# Fitting a helical minibinder to an Ltp-like domain

A methionine, flanked by a tyrosine and a phenylalanine, offers a greasy foothold on our target, a putative host cell surface-exposed lipoprotein with an Ltp-like helix-turn-helix domain, from Pseudomonadota. Nobody has measured binding here; every structure and outcome comes from a predictive model.

Target: MLSSCGEGTVDPQGSVAESGLGEASADTLAVGSVSPTEDAADAGGGANKLTFPQMNAVRSARQYLEMSGFSRAGLIQQLSSDAGDGYSVEDATVAVDSLGADWNQNAARSAQEYLEMMGFSCQGLVEQLSSDFGDRYTSEQAQYGARQAGVC

Starting binder: DEFEKFKREFKEQARAELEAFRERLREEGDDDDAEARIREFLYELMRRKHESYARFRKEYRRQNQ

Modelled complex:
Amino acid sequence: MLSSCGEGTVDPQGSVAESGLGEASADTLAVGSVSPTEDAADAGGGANKLTFPQMNAVRSARQYLEMSGFSRAGLIQQLSSDAGDGYSVEDATVAVDSLGADWNQNAARSAQEYLEMMGFSCQGLVEQLSSDFGDRYTSEQAQYGARQAGVC
Amino acid sequence: DEFEKFKREFKEQARAELEAFRERLREEGDDDDAEARIREFLYELMRRKHESYARFRKEYRRQNQ
């Protein structure tokens, strides 16, 4: 049974707007036909200042930030450590500073990650976030993160 | 998707290890050092997390060449 083959009779009402699109675009050329061509490509000069190692480090840093919160110092360490990616500290620093990352927001992410594992006092969480053996946020960032997570 | 599964599994294992560690501390009954011991355990756990994430990122990248 070809059941409901005719159901689509509320058809396109002959709205062949697509073919009309081709004809009408001839008249709208004055405005809409200006392609966002090479000029848009030329506007992105910022990335061209990085070396290849630094551009690779940016890509790696973004991947880490997708994985979890990192402080600025912690991310530089992650990228430059032998257990990590082995970038030079110089290249890792340039890359991390180019991200425009919100380190306060990252501290809040890290704080929440800790609270998903266990409870913390305000001071205990701030210490964990700001310790050189912990996440290495600045004291201000750690306090912001702990406040956002609700323990301060 | 493989990454989200990896993160979830790491988090579940980390929570289990931390709970087991806290239980051992309760059995010892020494509350004076408990907070410091937990802090040190978390430092080690974070080091393991960062190393594991680095290995996963490198292996994922290698597999997708």

The 65-residue starting binder is our first lead. Substituted residues always belong to the binder, and the partners they touch belong to the target.

## The second helix and its partners

Binder His50 rests against target Phe70 and Gln78. What does tyrosine in its place do?

Prediction: The variant scores about level, so the lead stays. Tyrosine keeps Phe70 and a backbone hydrogen bond to Gln78, perhaps merely trading Gln78 packing for its new bond to Asp135.

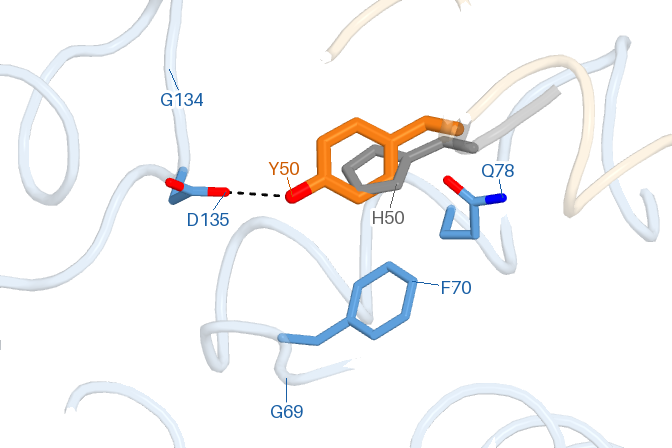
Tyrosine in place of His50 near Phe70, Gln78 and Asp135, with the old side chain gray, the new orange and target residues blue. Here and below, any dashes link polar atoms that lie close in one sampled model; the text follows the consensus of the predictions, so the two can differ.

Arg39 forms a salt bridge with target Glu127, and Ala54 sits against Gly84. What about leucine in place of Arg39 and histidine in place of Ala54?

Prediction: This scores below the current lead. No reliable pose emerges, so contacts cannot explain why.

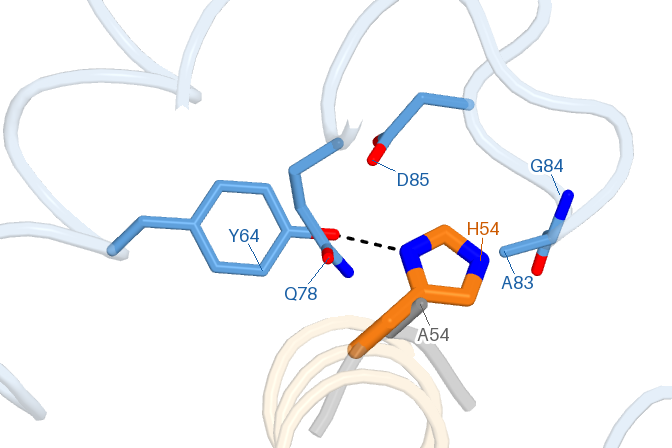
Histidine in place of Ala54, with target Tyr64, Gly84 and Asp85.

Tyr53 leans on target Met67. How does leucine in place of Tyr53 fare?

Prediction: It scores far above the current lead and replaces it. Leucine touches Tyr64 and Phe70 as well as Met67, suggesting that a compact, branched side chain fits this hydrophobic patch more snugly.

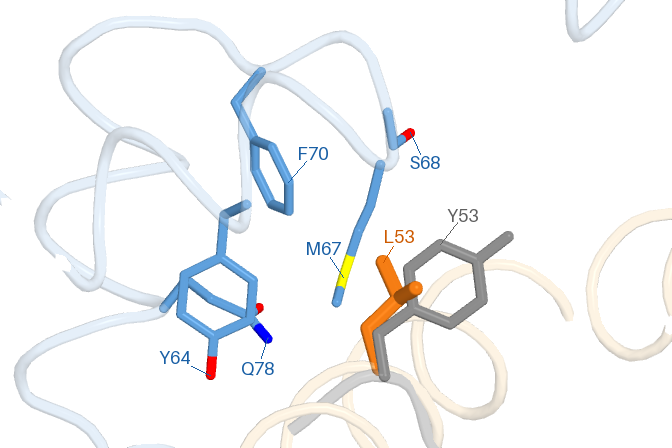
Leucine in place of Tyr53, with target Tyr64, Met67 and Phe70.

## Along both helices

Arg15 lies against target Met117, and Leu42 against Met118, Phe120 and Gln128. What happens with glutamate in place of each?

Prediction: The score falls far below the current lead's. The pose shifts, Glu15 only grazes the target, and Glu42 loses Gln128. Charge against a greasy surface is a likely cost, though either substitution could contribute.

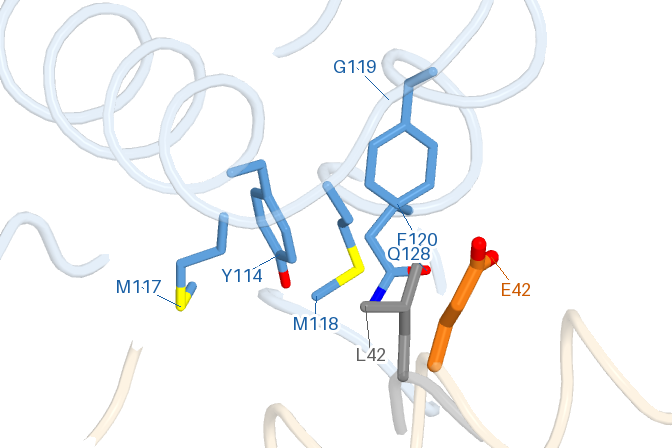
Glutamate in place of Leu42, with target Met118, Phe120 and Gln128.

Phe3 contacts target Met67, Arg39 contacts Glu127, and Arg61 brushes Gln63. What if we put leucine in place of Phe3, glutamine in place of Arg39 and aspartate in place of Arg61?

Prediction: Scoring above the current lead, this becomes the new one. Leu3 keeps Met67, Gln39 makes only faint contact, and Asp61 pairs with target Arg59 and hydrogen-bonds to Gln63. Complementary charge plausibly helps, but is not tested alone.

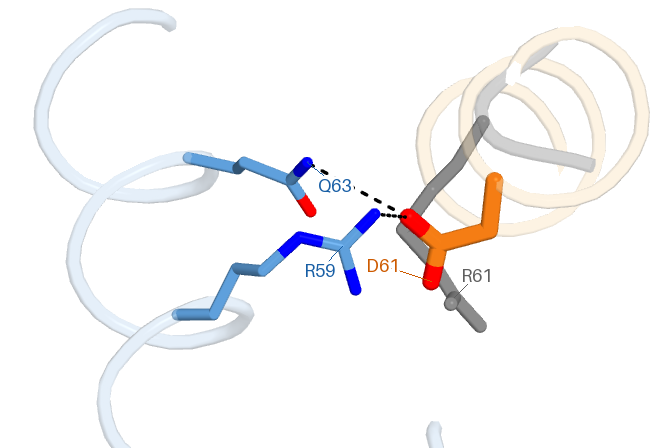
Aspartate in place of Arg61, with target Arg59 and Gln63.

Arg15 touches target Met117 and bonds to Glu116's backbone, Gln39 skims Glu127 and Gln128, and Met46 meets Tyr114. What follows from lysine in place of Arg15, threonine in place of Gln39 and histidine in place of Met46?

Prediction: The variant scores below the current lead. Lys15 loses the backbone bond, Thr39 skims Gln128, and His46 leaves Tyr114 to bond with Gly134 and Asp135. Those bonds may not repay the cost of shedding water.

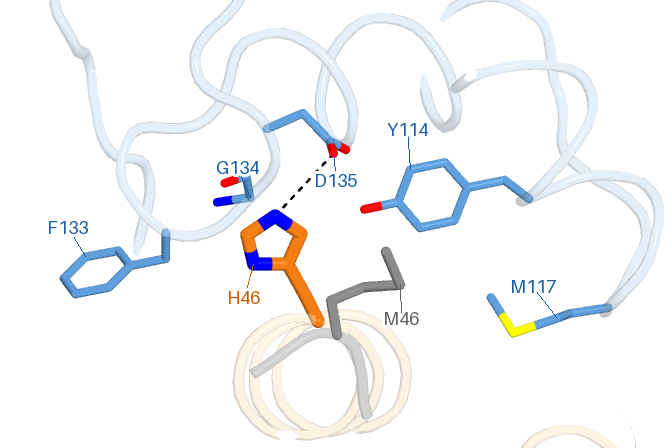
Histidine in place of Met46, with target Tyr114, Gly134 and Asp135.

Leu42 covers target Met118, Phe120 and Gln128. Arg57 bonds to Ser60, Gln63 and Asp85, and Lys58 to Gly84's backbone. How about glutamine in place of Leu42, tyrosine in place of Arg57 and histidine in place of Lys58?

Prediction: Together they score far below the current lead. Gln42 loses Gln128, Tyr57 cannot make the Asp85 salt bridge, and His58 finds no stable partner. Any of these losses could matter.

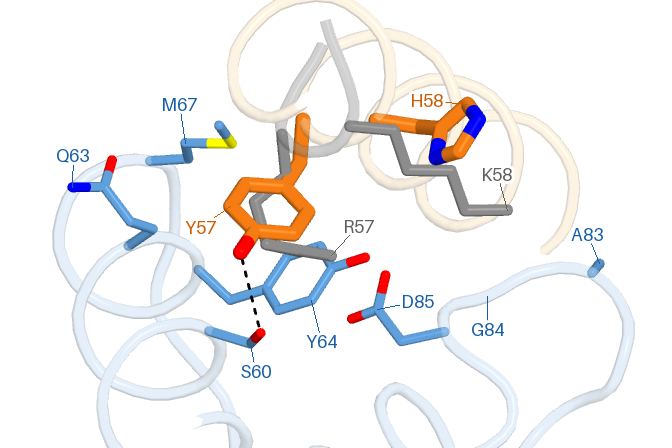
Tyrosine in place of Arg57 and histidine in place of Lys58, with target Ser60, Gly84 and Asp85.

Tyr43 hydrogen-bonds to target Ser131, Ala54 meets Gly84, and Arg57 bridges to Asp85. What of phenylalanine in place of Tyr43, with glycine in place of both Ala54 and Arg57?

Prediction: This one scores below the current lead. Phe43 keeps its packing but loses the bond, and the glycines hardly reach the target. They may also loosen the helix.

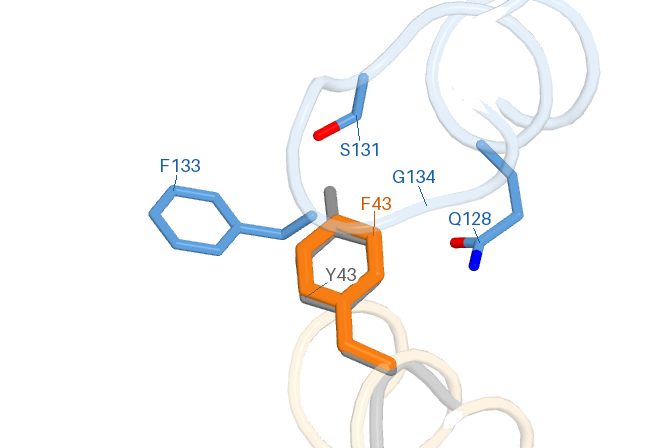
Phenylalanine in place of Tyr43, with target Gln128, Ser131 and Phe133.

## The first helix and the rim

Arg15 engages target Glu116 and Met117, while Tyr60 grazes Gln63. Does glutamine in place of Arg15, with leucine in place of Tyr60, change anything?

Prediction: The scores are roughly even, and the lead stands. Gln15 preserves both contacts and Leu60 just brushes Met67, so position 15 apparently needs no positive charge.

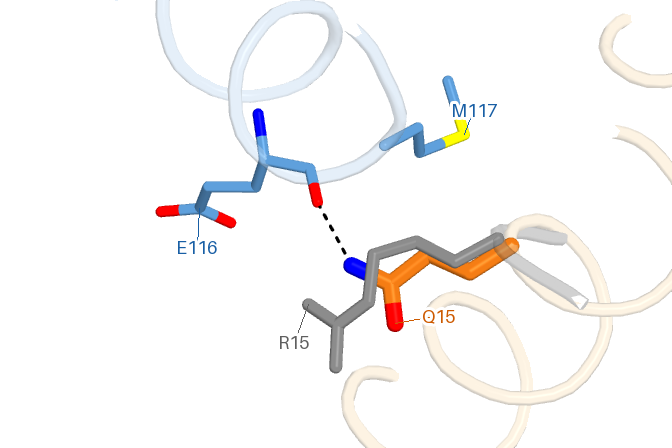
Glutamine in place of Arg15, with target Glu116 and Met117.

Lys7 lightly touches target Glu66 and Met67, and Arg15 still engages Glu116 and Met117. What comes of alanine in place of Lys7 and lysine in place of Arg15?

Prediction: The pair scores above the current lead and is carried forward. Ala7 settles against Met67, Lys15 keeps Met117, and binder Lys11 switches its salt bridge from Glu116 to Glu113. Alanine may allow a closer approach, though the credit cannot be divided.

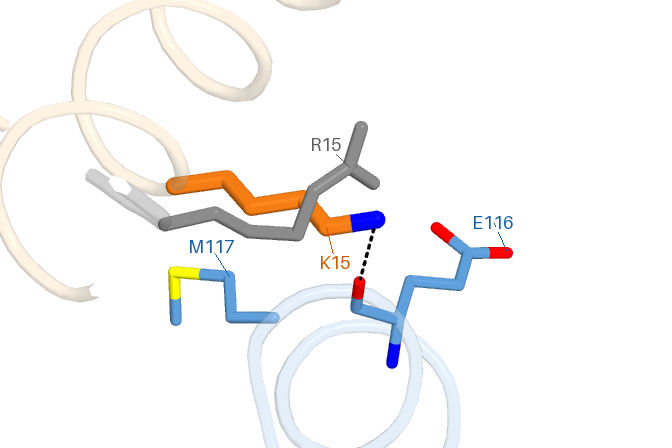
Lysine in place of Arg15, with target Glu116 and Met117.

Leu3 touches target Gln63 and Met67, Lys15 touches Met117, and Asp61 bonds to Arg59 and Gln63. What if phenylalanine returns in place of Leu3, and arginine in place of both Lys15 and Asp61?

Prediction: The reversal scores below the current lead. Phe3 adds Glu66 and Arg15 keeps Met117, but Arg61 has no lasting partner. Losing the Arg59 salt bridge is a plausible cause.

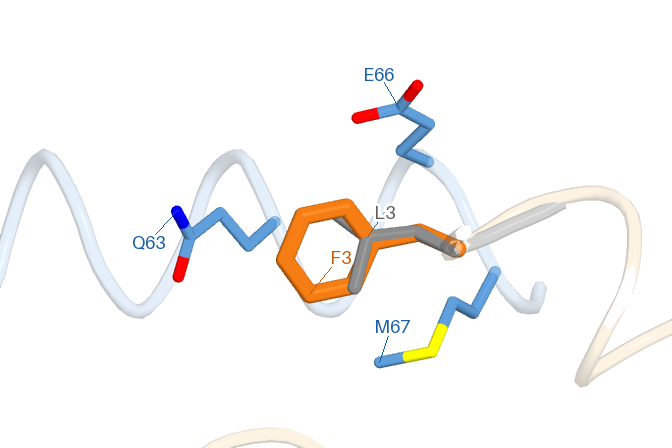
Phenylalanine in place of Leu3, with target Gln63, Glu66 and Met67.

## The target's loops and nearby helices

Met46 contacts target Tyr114 and Met117, His50 contacts Phe70 and Gln78, and Lys58 bonds to Gly84. How do tryptophan in place of Met46, glutamine in place of His50 and asparagine in place of Lys58 perform?

Prediction: They score below the current lead. Trp46 moves to Gln77 and Gly134, Gln50 loses Phe70, and Asn58 merely grazes Asp85. Binder Tyr43 also loses Gln128 and Ser131, perhaps displaced by tryptophan's bulk.

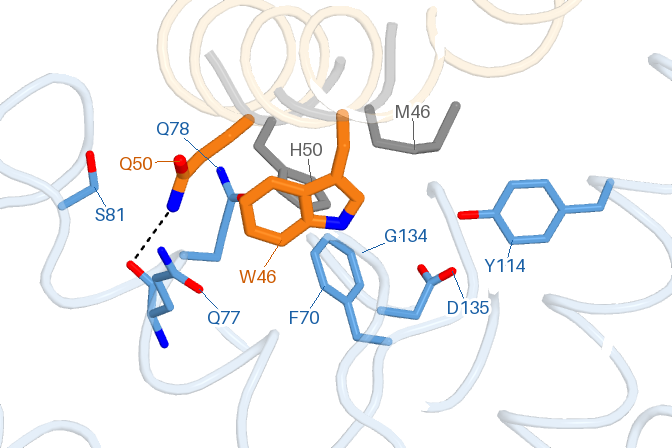
Glutamine in place of His50 and tryptophan in place of Met46, with target Phe70, Gln77 and Gly134.

Asp1 lies near the like-charged target Glu66, and Ala54 against Gly84. What do glutamine in place of Asp1 and serine in place of Ala54 bring?

Prediction: The score is much the same, leaving the lead unchanged. Gln1 has no steady partner, while Ser54 bonds to Tyr64 and Asp85, perhaps only replacing bonds to water.

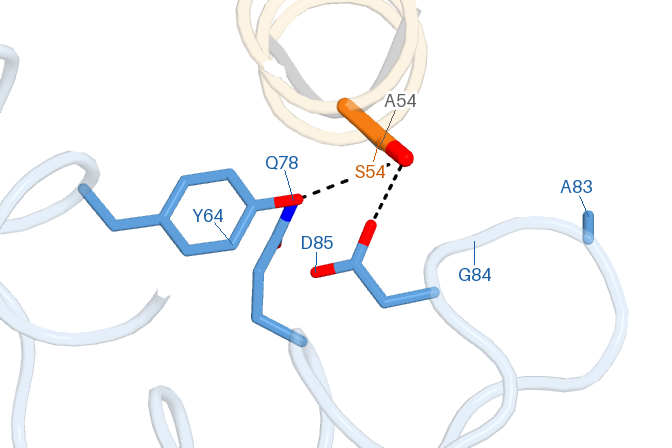
Serine in place of Ala54, with target Tyr64, Gly84 and Asp85.

Glu4 skims target Glu66, Lys15 meets Met117, and Arg57 spans Ser60, Gln63, Tyr64, Met67 and Asp85. What about leucine in place of Glu4, arginine in place of Lys15 and glutamine in place of Arg57?

Prediction: This combination scores below the current lead. Leu4 and Arg15 keep their predecessors' partners, but Gln57 loses Met67 and Asp85, suggesting that arginine's reach and charge matter at 57.

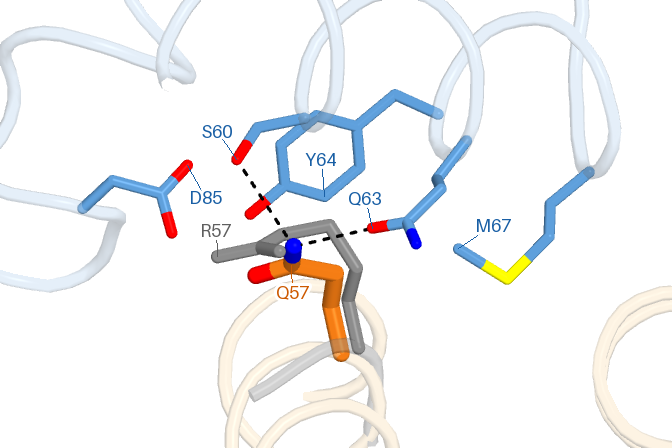
Glutamine in place of Arg57, with target Ser60, Gln63 and Asp85.

Lys15 rests on target Met117, and Leu42 on Phe120 and Gln128. Where does arginine in place of Lys15, with tyrosine in place of Leu42, leave us?

Prediction: It scores far below the current lead. Arg15 keeps Met117, while Tyr42 exchanges Gln128 for Met118. Every replacement of Leu42 loses Gln128 and accompanies a large drop, implicating leucine's shape, although none is tested alone.

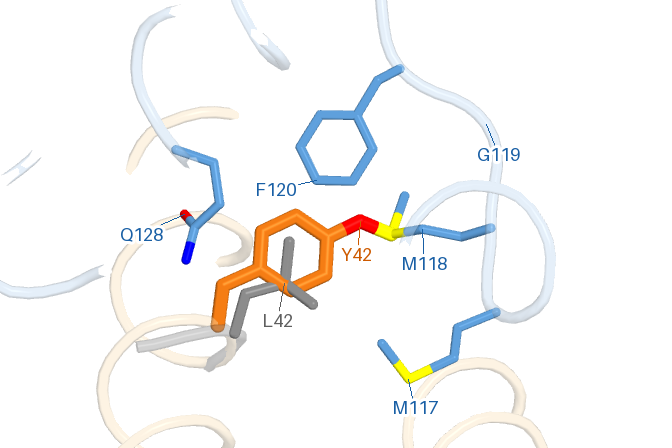
Tyrosine in place of Leu42, with target Met118, Phe120 and Gln128.

Asp1 neighbours target Glu66, Gln39 skims Glu127 and Gln128, and His50 contacts Phe70 and Gln78. What results from serine in place of Asp1, threonine in place of Gln39 and leucine in place of His50?

Prediction: The variant scores above the current lead and takes over. Ser1 and Thr39 make only light contact, Leu50 keeps histidine's partners, and binder Met46 moves from Tyr114 to Gly134 and Asp135. Leucine may suit Phe70 better, and serine removes a repulsion, but neither effect is isolated.

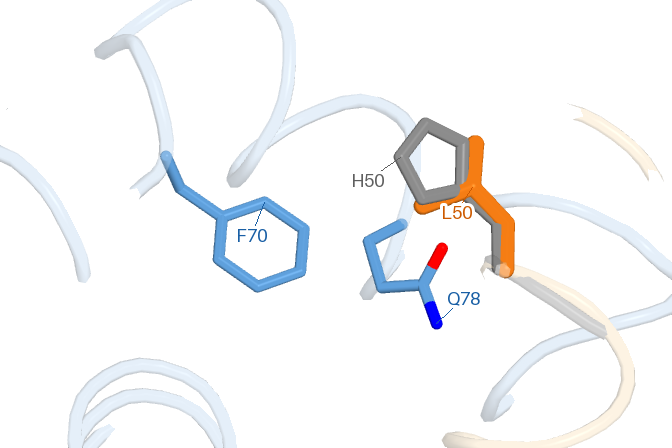
Leucine in place of His50, with target Phe70 and Gln78 and the old binder laid onto the new pose.

Binder Glu35 and binder Gln63 have no steady target partners. What happens with proline in place of Glu35 and arginine in place of Gln63?

Prediction: It scores on a par with the current lead, which remains. Neither newcomer engages the target, which probably explains the tie.

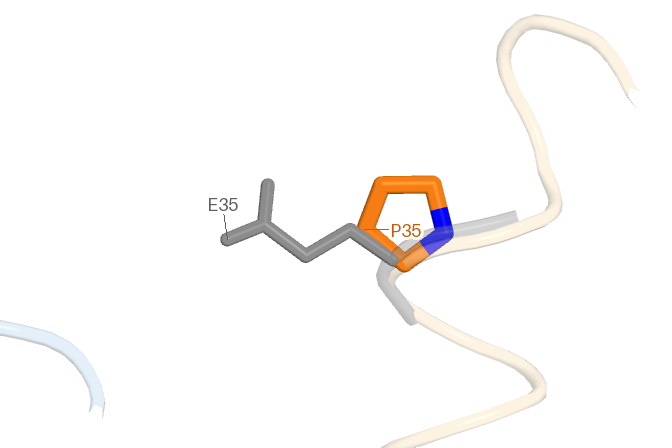
Proline in place of Glu35, with no target residue close enough to draw.

## The whole interface

The best design carries Ser1, Leu3, Ala7, Lys15, Thr39, Leu50, Leu53 and Asp61. It scores far above the start, with a confidently predicted interface.

Final binder: SELEKFAREFKEQAKAELEAFRERLREEGDDDDAEARITEFLYELMRRKLESLARFRKEYDRQNQ

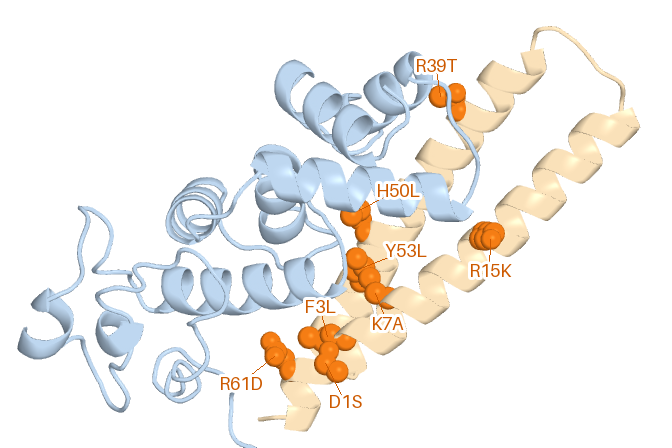
The final complex, with the target pale blue, the binder pale orange and substituted side chains as orange spheres.

What does this target want? The predictions favor compact hydrophobic side chains over its greasy patches. Binder Leu53, against target Tyr64, Met67 and Phe70, has the clearest support. Leu3, Ala7 and Leu50 surround the same patch, while Leu18, Ile38 and Leu42 cover the one formed by target Met117, Met118 and Phe120.

Around these, the predictions favor well-matched polar partners: binder Arg57 for target Asp85, Asp61 for Arg59, Tyr43 for Ser131, and Lys58 for Gly84's backbone. They lean toward flexible methionine at binder position 46 and a small side chain at 54. Judging largely from combined substitutions, they discourage polar or bulky residues at 42, rings at 46, tyrosine at 53 and giving up arginine at 57.